Shaping a minibinder against a DUF3870 domain-containing protein

The target was a DUF3870 domain-containing protein, or possibly one domain of it, from an unclassified Phascolarctobacterium. Its binding site lay mostly on beta strands, bordered by helix and loop residues.

Target sequence: MLDATQRSSVIFSAYAKLPSGITAYEVHKVIGVVVEIDMHTGRILQAECTLATKLASDFIAKMLVGYNMNDGLDELNAMIEKHYQASAKKAVLTAVRMLNDKFISHKNGEGIDYYD

Starting minibinder, 73 residues: SSDDEFAEFNKAGDQALELVESDNSVAEILRLAKRLFRRAAKRNGWSPDEQRVLYRDFMRHLALQLRMKARRQ

Backbone model:
């Protein structure tokens, strides 16, 4: 059985709403961020997001991959705040906060009910 | 309110992720996820234009989830 070895990681996702009047709004009304987290270490193994350009999506993914969610969000938020000066910055920060909430809930064994 | 609308979108997305993590085939995941979106749209009373935009975003995100699952060892 491979579940314990193969399933040490968990995929989390979150959506954040883009503000009205932003150019990305004409193409996308929300953005999504998806991460795979190694639950033994708390490290993000993979990250993807639906920002309007590949450049922006890759840039945010690079900040996320390798970050340890057990360390809390202060340092991650600071990196995003400093280095991602784009119209979707608030939406990215919101999505990351929601991912952190889901990570904490899963780690605490709360039996995540995605139907809440 | 807009918060309630966004909550229903996130709820549908969370349900779709649970399907991605299940043993369902990709075809089954797509079919069931589309039903989840349609139900959320009906419950929220989204206009046809809103549904078109939100559905596109929903399905793009689902594709990312499926790709990420496929890459996971």
């Amino acid at each position: 059985m491979l579940d314990a070895t193969q399933r040490s990681s968990v995929i989390f996702s979150a959506y954040a709403k883009l503000p009205s009047g932003i150019t990305a709004y004409e193409v996308h009304k929300v953005i999504g961020v998806v991460v795979e987290i190694d639950m033994h270490t708390g490290r993000i193994l993979q990250a993807e997001c639906t920002l309007a350009t590949k450049l922006a999506s890759d840039f945010i993914a690079k900040m996320l991959v390798g970050y340890n969610m057990n360390d809390g969000l202060d340092e991650l938020n600071a990196m995003i705040e400093k280095h991602y000066q784009a119209s979707a910055k608030k939406a990215v920060l919101t999505a990351v906060r929601m991912l952190n909430d889901k990570f904490i809930s899963h780690k605490n064994g709360e039996g995540i009910d995605y139907y809440d | 309110s807009s918060d309630d609308e966004f909550a229903e979108f996130n709820k549908a997305g969370d349900q779709a992720l649970e399907l991605v993590e299940s043993d369902n085939s990709v075809a089954e995941i797509l079919r069931l996820a589309k039903r989840l979106f349609r139900r959320a749209a009906k419950r929220n009373g989204w206009s046809p234009d809103e549904q078109r935009v939100l559905y596109r975003d929903f399905m793009r995100h689902l594709a990312l989830q499926l790709r990420m699952k496929a890459r996971r060892q």

Binder helices 1 and 3 faced a target surface that mixed the hydrophobic I11, V30 and V34 and the aromatic Y15 with the polar S13 and Q46 and the acidic E36 and E48. All structures and binding effects described here were computed, not measured. Each mutant carried substitutions in the binder and was built from, and compared with, the best design so far, called the current lead.

1. R72N replaced an arginine at the end of helix 3 that rested against target I11 and E36, close to the like charge of target R7. Predicted affinity for the target after R72N was reduced, and the starting design remained the current lead. The asparagine hydrogen-bonded to target E36 and Q46 but left I11. Those bonds apparently did not make up for arginine's reach or charge.

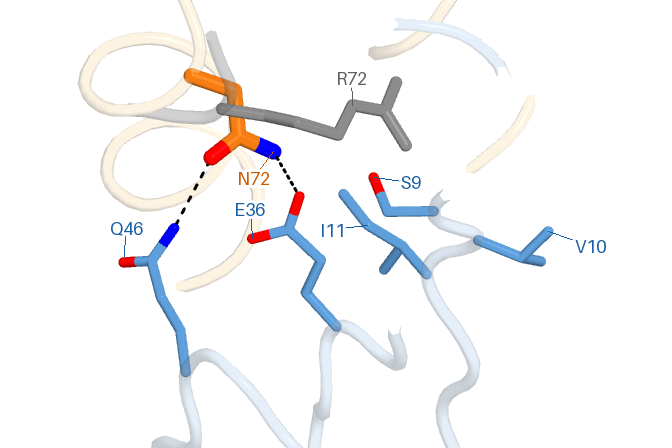
R72N beside target I11, E36 and Q46, with the old side chain gray, the new one orange and target residues blue. Only one of the repeated predictions is pictured each time, with dashes for its possible hydrogen bonds; the description keeps to bonds found in a majority of the models.

2. E50Q/R60E changed two helix 3 residues: E50 had no lasting target contact, and R60 only brushed target T50 and L51. Binding-wise, the mutant was predicted to be about unchanged, and it was not kept. Q50 met target V27 and H28 and hydrogen-bonded to the H28 backbone, while E60 lay against target T50. The added contacts may have been worth little, or the substitutions may have offset each other.

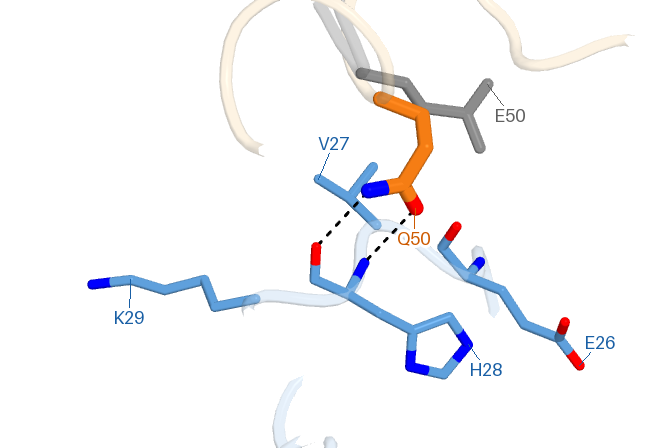
E50Q near target V27, H28 and K29.

3. R72L put a leucine in place of the arginine beside target I11, E36 and R7. Here the substitution lowered predicted binding, so R72 stayed. Leucine kept the contacts with I11 and E36, and its backbone hydrogen-bonded to target R7. Since polar and hydrophobic neutral replacements both fell short, a positive charge near the acidic E36 probably outweighed any repulsion from R7.

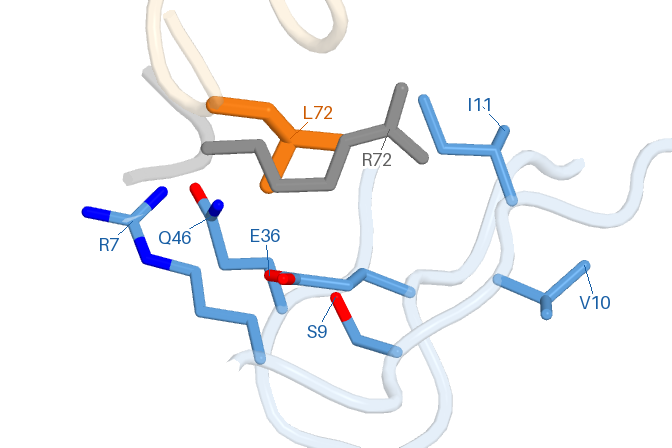
R72L with target R7, I11 and E36.

4. H61N altered the middle of helix 3, where histidine lay across target S13, Y15, G32, V33 and V34. Modelling suggested better binding to the target, and this mutant became the current lead. Asparagine covered less surface but hydrogen-bonded to S13 and Y15 while staying against Y15 and G32. A compact polar group seemed to suit these hydroxyl-bearing residues better than the ring had.

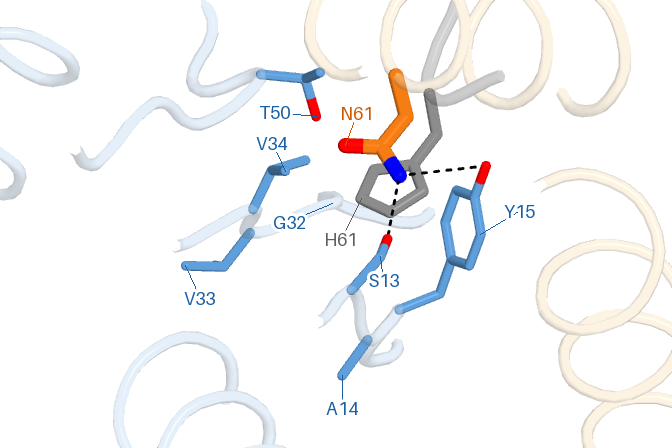
H61N among target S13, Y15, G32 and V34.

5. Q65Y replaced a helix 3 glutamine that hydrogen-bonded to target S13 and touched V34. If it were made, binding would probably be compromised, according to the prediction, so Q65 was retained. Tyrosine lay on target I11 and V34 without the S13 bond, and binder L17 shifted from target I11 and F12 to S13. The ring likely cost a useful bond and crowded helix 1.

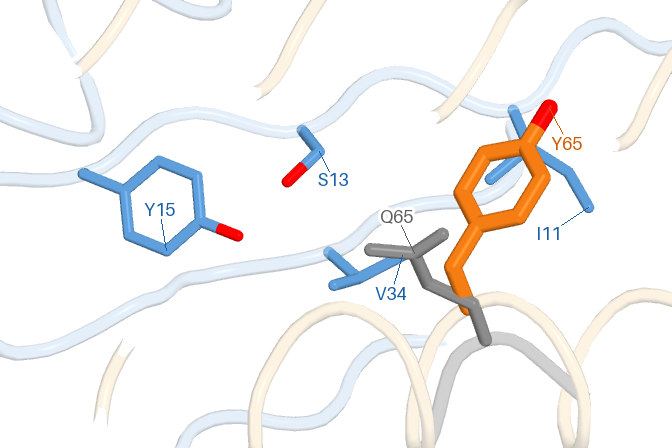
Q65Y beside target I11, S13 and V34.

6. F6A/L17V shortened two helix 1 side chains: F6 touched target K17 and V30, and L17 touched target I11 and F12. Predicted affinity after this pair was greatly reduced, and it was dropped. A6 reached only K17, while V17 merely grazed target I11 and S13. Lost hydrophobic coverage was the likely cause, though the share of each substitution was unknown.

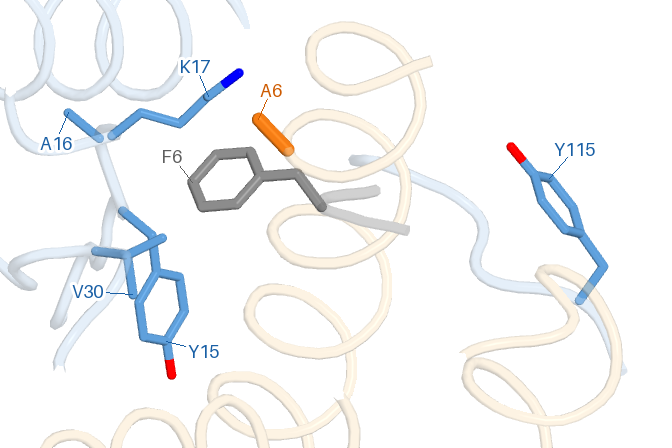
F6A near target Y15, K17 and V30.

7. L64A/M68I changed neighboring turns of helix 3. L64 touched target E48, C49 and T50, while M68 spread over target I11, V34 to E36 and Q46 to E48, with a backbone hydrogen bond to Q46. Binding-wise, the mutant was predicted to be improved, and it became the current lead, keeping H61N. A64 touched only E48; I68 gave up V35 and E36 but held the rest. Binder R60 gained a hydrogen bond to the target L51 backbone, and binder R67 settled against E48. The shorter side chains may have let the helix seat better, but neither could be credited alone.

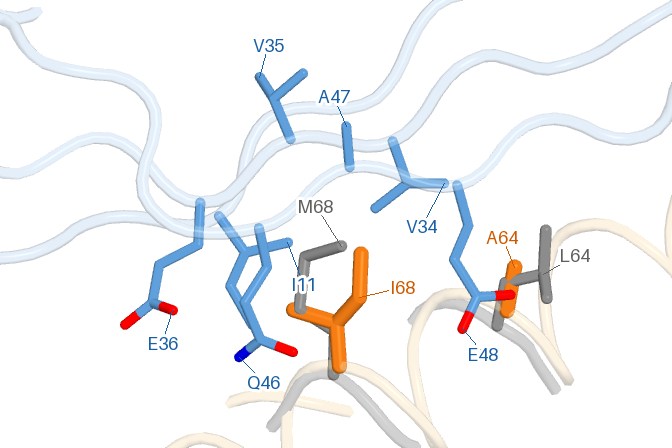
L64A/M68I facing target I11, V34, Q46 and E48.

8. L17F/L54E replaced the helix 1 leucine on target I11 and F12 and a helix 3 leucine that skimmed target H28 and V30. Here the pair sharply lowered predicted binding and was discarded. The binder could not be placed reliably, so no new contacts could be read. An oversized ring at 17 or a charge near the hydrophobic V30 might have been responsible.

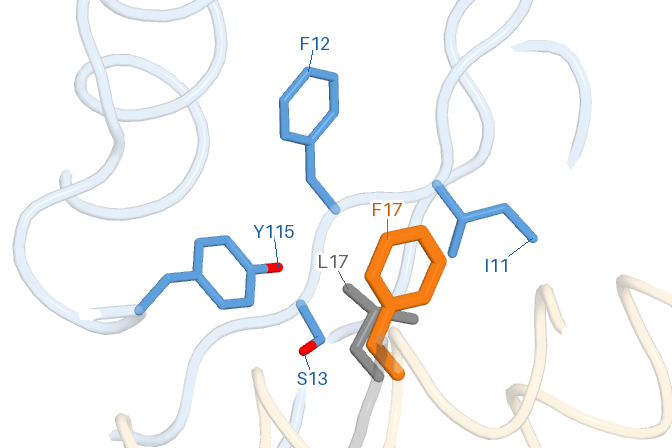
L17F with target I11, F12 and S13.

9. N61D put an acid in place of the amide that hydrogen-bonded to target S13 and Y15. Modelling suggested essentially unchanged binding, and N61 stayed. Aspartate preserved those bonds and the contact with Y15, losing only target G32. The position thus appeared to favor a short hydrogen-bonding side chain, whether neutral or negative.

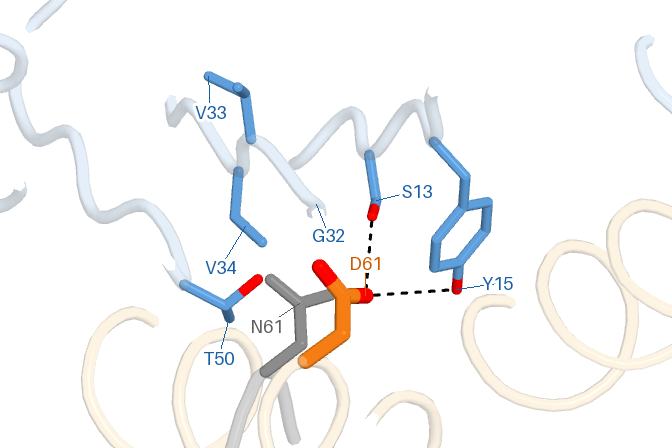
N61D beside target S13, Y15 and G32.

10. A64V enlarged the helix 3 alanine that touched target E48. If it were made, binding would be expected to stay about the same, and the current lead kept A64. Valine reached target V34 as well as E48, but binder R67 and I68 no longer nestled against E48. The gain and the losses may have cancelled.

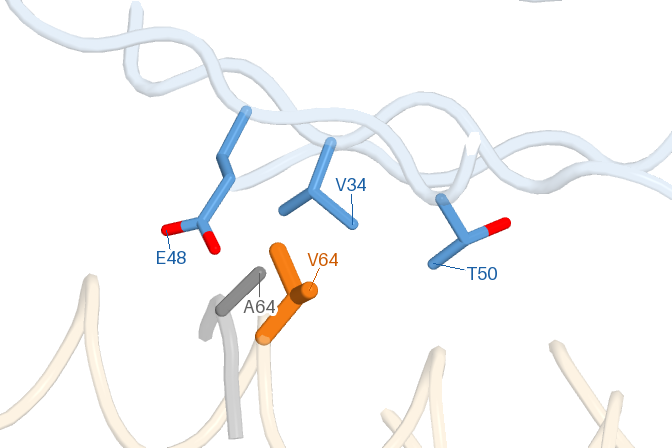
A64V near target V34, E48 and T50.

11. F58H replaced a helix 3 phenylalanine in only glancing contact with target Y15. Predicted affinity after F58H was reduced, and it was set aside. Histidine made no stable target contact, although binder V53 and D57 picked up contacts with target H28. The interface contacts did not explain the decline; phenylalanine may have supported the binder's own fold.

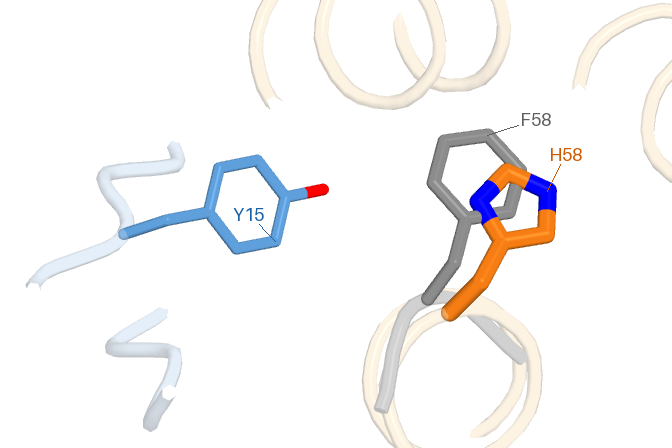
F58H next to target Y15.

12. E21D/R71Q changed E21 in helix 1, which leaned on target I11, and R71 in helix 3, which hydrogen-bonded to target Q46 and formed a salt bridge with E48. Binding-wise, the mutant was predicted to be impaired, and it was not adopted. D21 lost I11, and Q71 scarcely reached Q46. Shorter reach and the missing salt bridge were plausible causes that this pair could not separate.

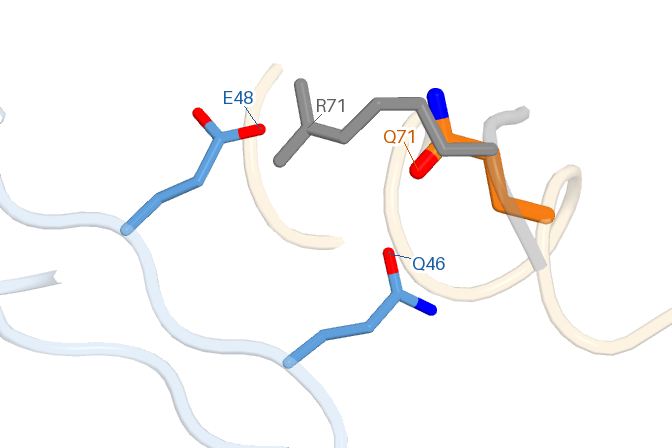
R71Q with target Q46 and E48.

13. G13S/R67N replaced a helix 1 glycine just within reach of target Y15 and a helix 3 arginine that lay along target E48 in a salt bridge. Here the pair lowered computed binding by a wide margin, leaving the current lead in place. S13 of the binder pressed on Y15, N67 hardly met E48, and binder F6 lost contact with target Y15 and A16. The broken charge pair, a nudge to helix 1 from the added side chain, or both could have accounted for this.

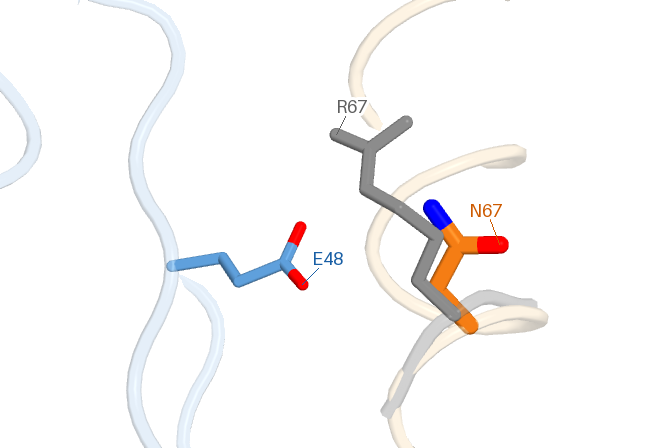
R67N beside target E48.

14. I68Q replaced the isoleucine set among target I11, V34, Q46, A47 and E48. Modelling suggested far poorer binding to the target, so I68 was retained. No dependable bound arrangement emerged. Methionine and isoleucine had both fitted here, so the likely problem was burying a polar amide against a largely hydrophobic patch.

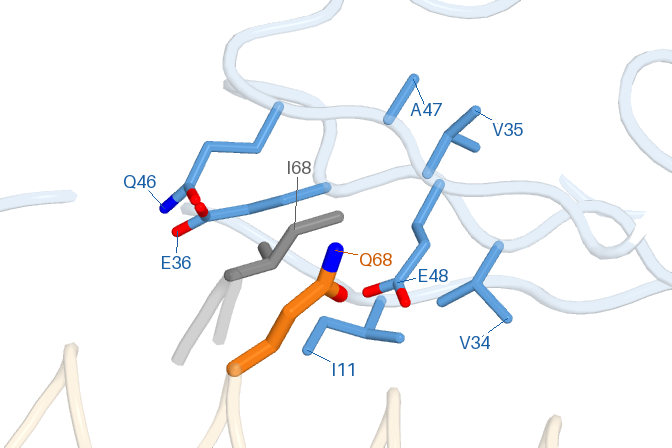
I68Q among target I11, V34, Q46, A47 and E48.

15. E21W/L54F put aromatic rings where E21 touched target I11 and L54 lightly met target H28 and V30. If these substitutions were made, binding would be expected to suffer severely, and neither was kept. W21 lay on I11 and F54 on target K17 and V30, but binder N61 lost its hydrogen bond to target S13, among other shifts along helix 3. The added bulk may have pushed that helix out of its preferred seat.

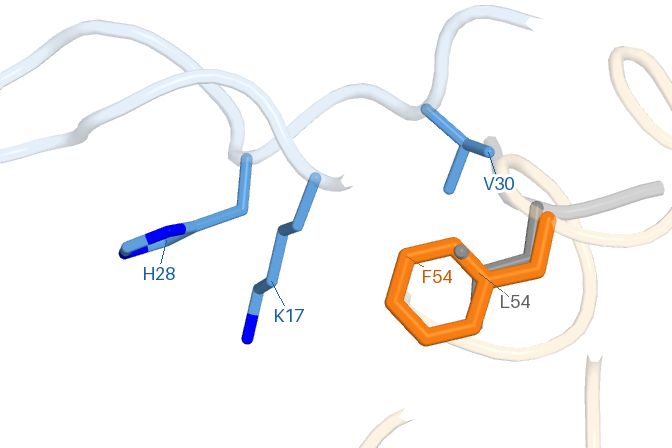
L54F near target K17, H28 and V30.

16. F6M/D57L changed F6 in helix 1, which covered target Y15, A16, K17 and V30, and D57 in helix 3, which touched V30 and hydrogen-bonded to its backbone. Predicted affinity after F6M/D57L was improved, and both substitutions joined the current lead. Methionine kept the phenylalanine's partners, while leucine traded the hydrogen bond for contact with target Y15, V30, I31 and T50. Covering that patch with a hydrocarbon instead of a carboxylate plausibly helped, though neither substitution was tested alone.

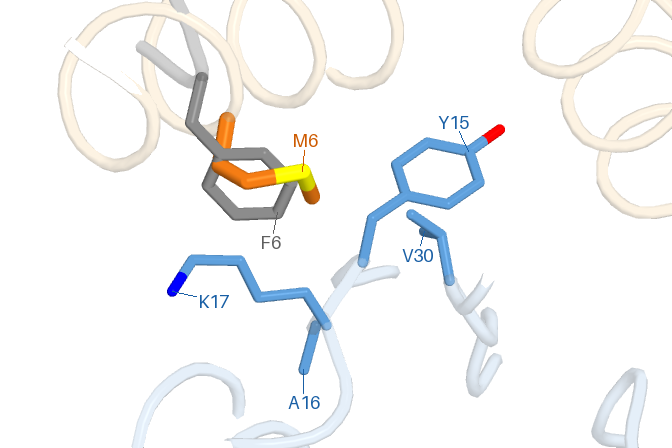
F6M beside target Y15, A16, K17 and V30.

17. L62A trimmed a helix 3 leucine that had no persistent contact with the target. Binding-wise, the mutant was predicted to be impaired, so L62 stayed. Alanine likewise made no contact, and binder F58 moved onto target Y15. These contacts offered no explanation, though looser packing within the binder was one possibility.

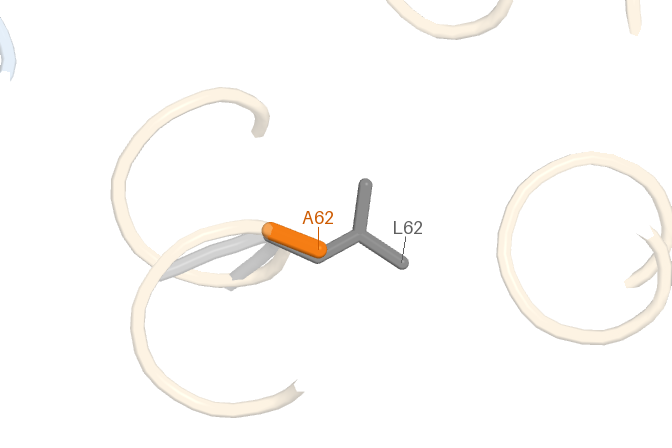
L62A, with no target residue near enough to be drawn.

18. G13P/R67Q replaced the glycine at the edge of target Y15 and the arginine salt-bridged to target E48. Here the pair greatly lowered predicted binding and was rejected. The modelled complex was too uncertain to assign contacts. Proline may have distorted helix 1, and glutamine could not supply arginine's charge. As in G13S/R67N, both positions changed together, so neither could be singled out.

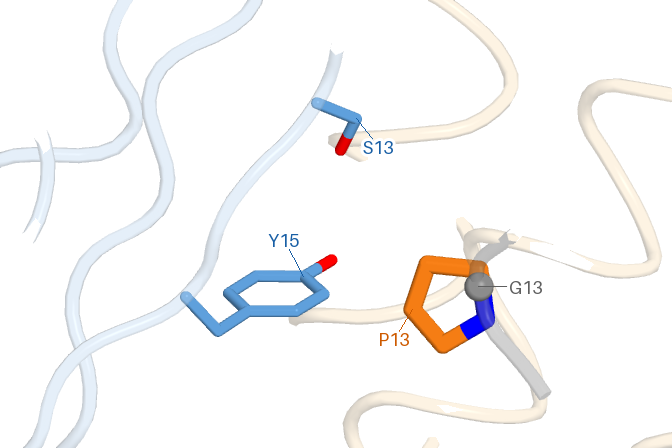
G13P near target S13 and Y15.

The best design overall was mutant 16, carrying F6M/D57L/H61N/L64A/M68I. It was predicted to bind far better than the starting design, and its interface was modelled with confidence.

Final sequence: SSDDEMAEFNKAGDQALELVESDNSVAEILRLAKRLFRRAAKRNGWSPDEQRVLYRLFMRNLAAQLRIKARRQ

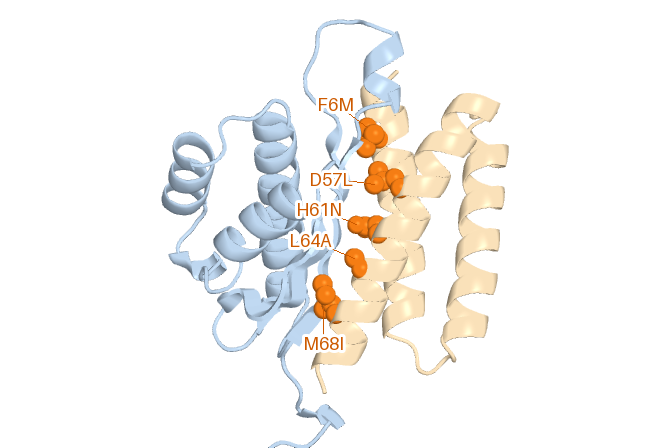
The whole final complex, with the target pale blue, the binder pale orange and side chains that differ from the start as orange spheres.

Against this target, the predictions favored moderately sized hydrophobic side chains over two patches. Binder M6, F9 and L57 covered the region around target Y15 and V30, while binder L17 and I68 flanked target I11, with I68 also reaching V34. Between the patches, they favored hydrogen bonds: asparagine or aspartate at binder position 61 for target S13 and Y15, and glutamine at 65 for S13. Binder position 64 accepted alanine or valine.

Toward the end of helix 3, the favored designs kept arginines, with R67 and R71 paired to target E48 and R72 to target E36, although only R72 was tested alone. On helix 1, D3 and D14 formed salt bridges with target K17 and K102, and N10 hydrogen-bonded to the target Y15 backbone; none of these was varied.

The predictions disfavored glutamine at binder position 68, tyrosine at 65, neutral residues at 72, and less hydrophobic replacements for F58 or L62, despite their scant target contact. On evidence from paired substitutions only, they also argued against replacing G13, shrinking position 6 to alanine, resizing L17 or E21, and putting an acid or an aromatic ring at 54.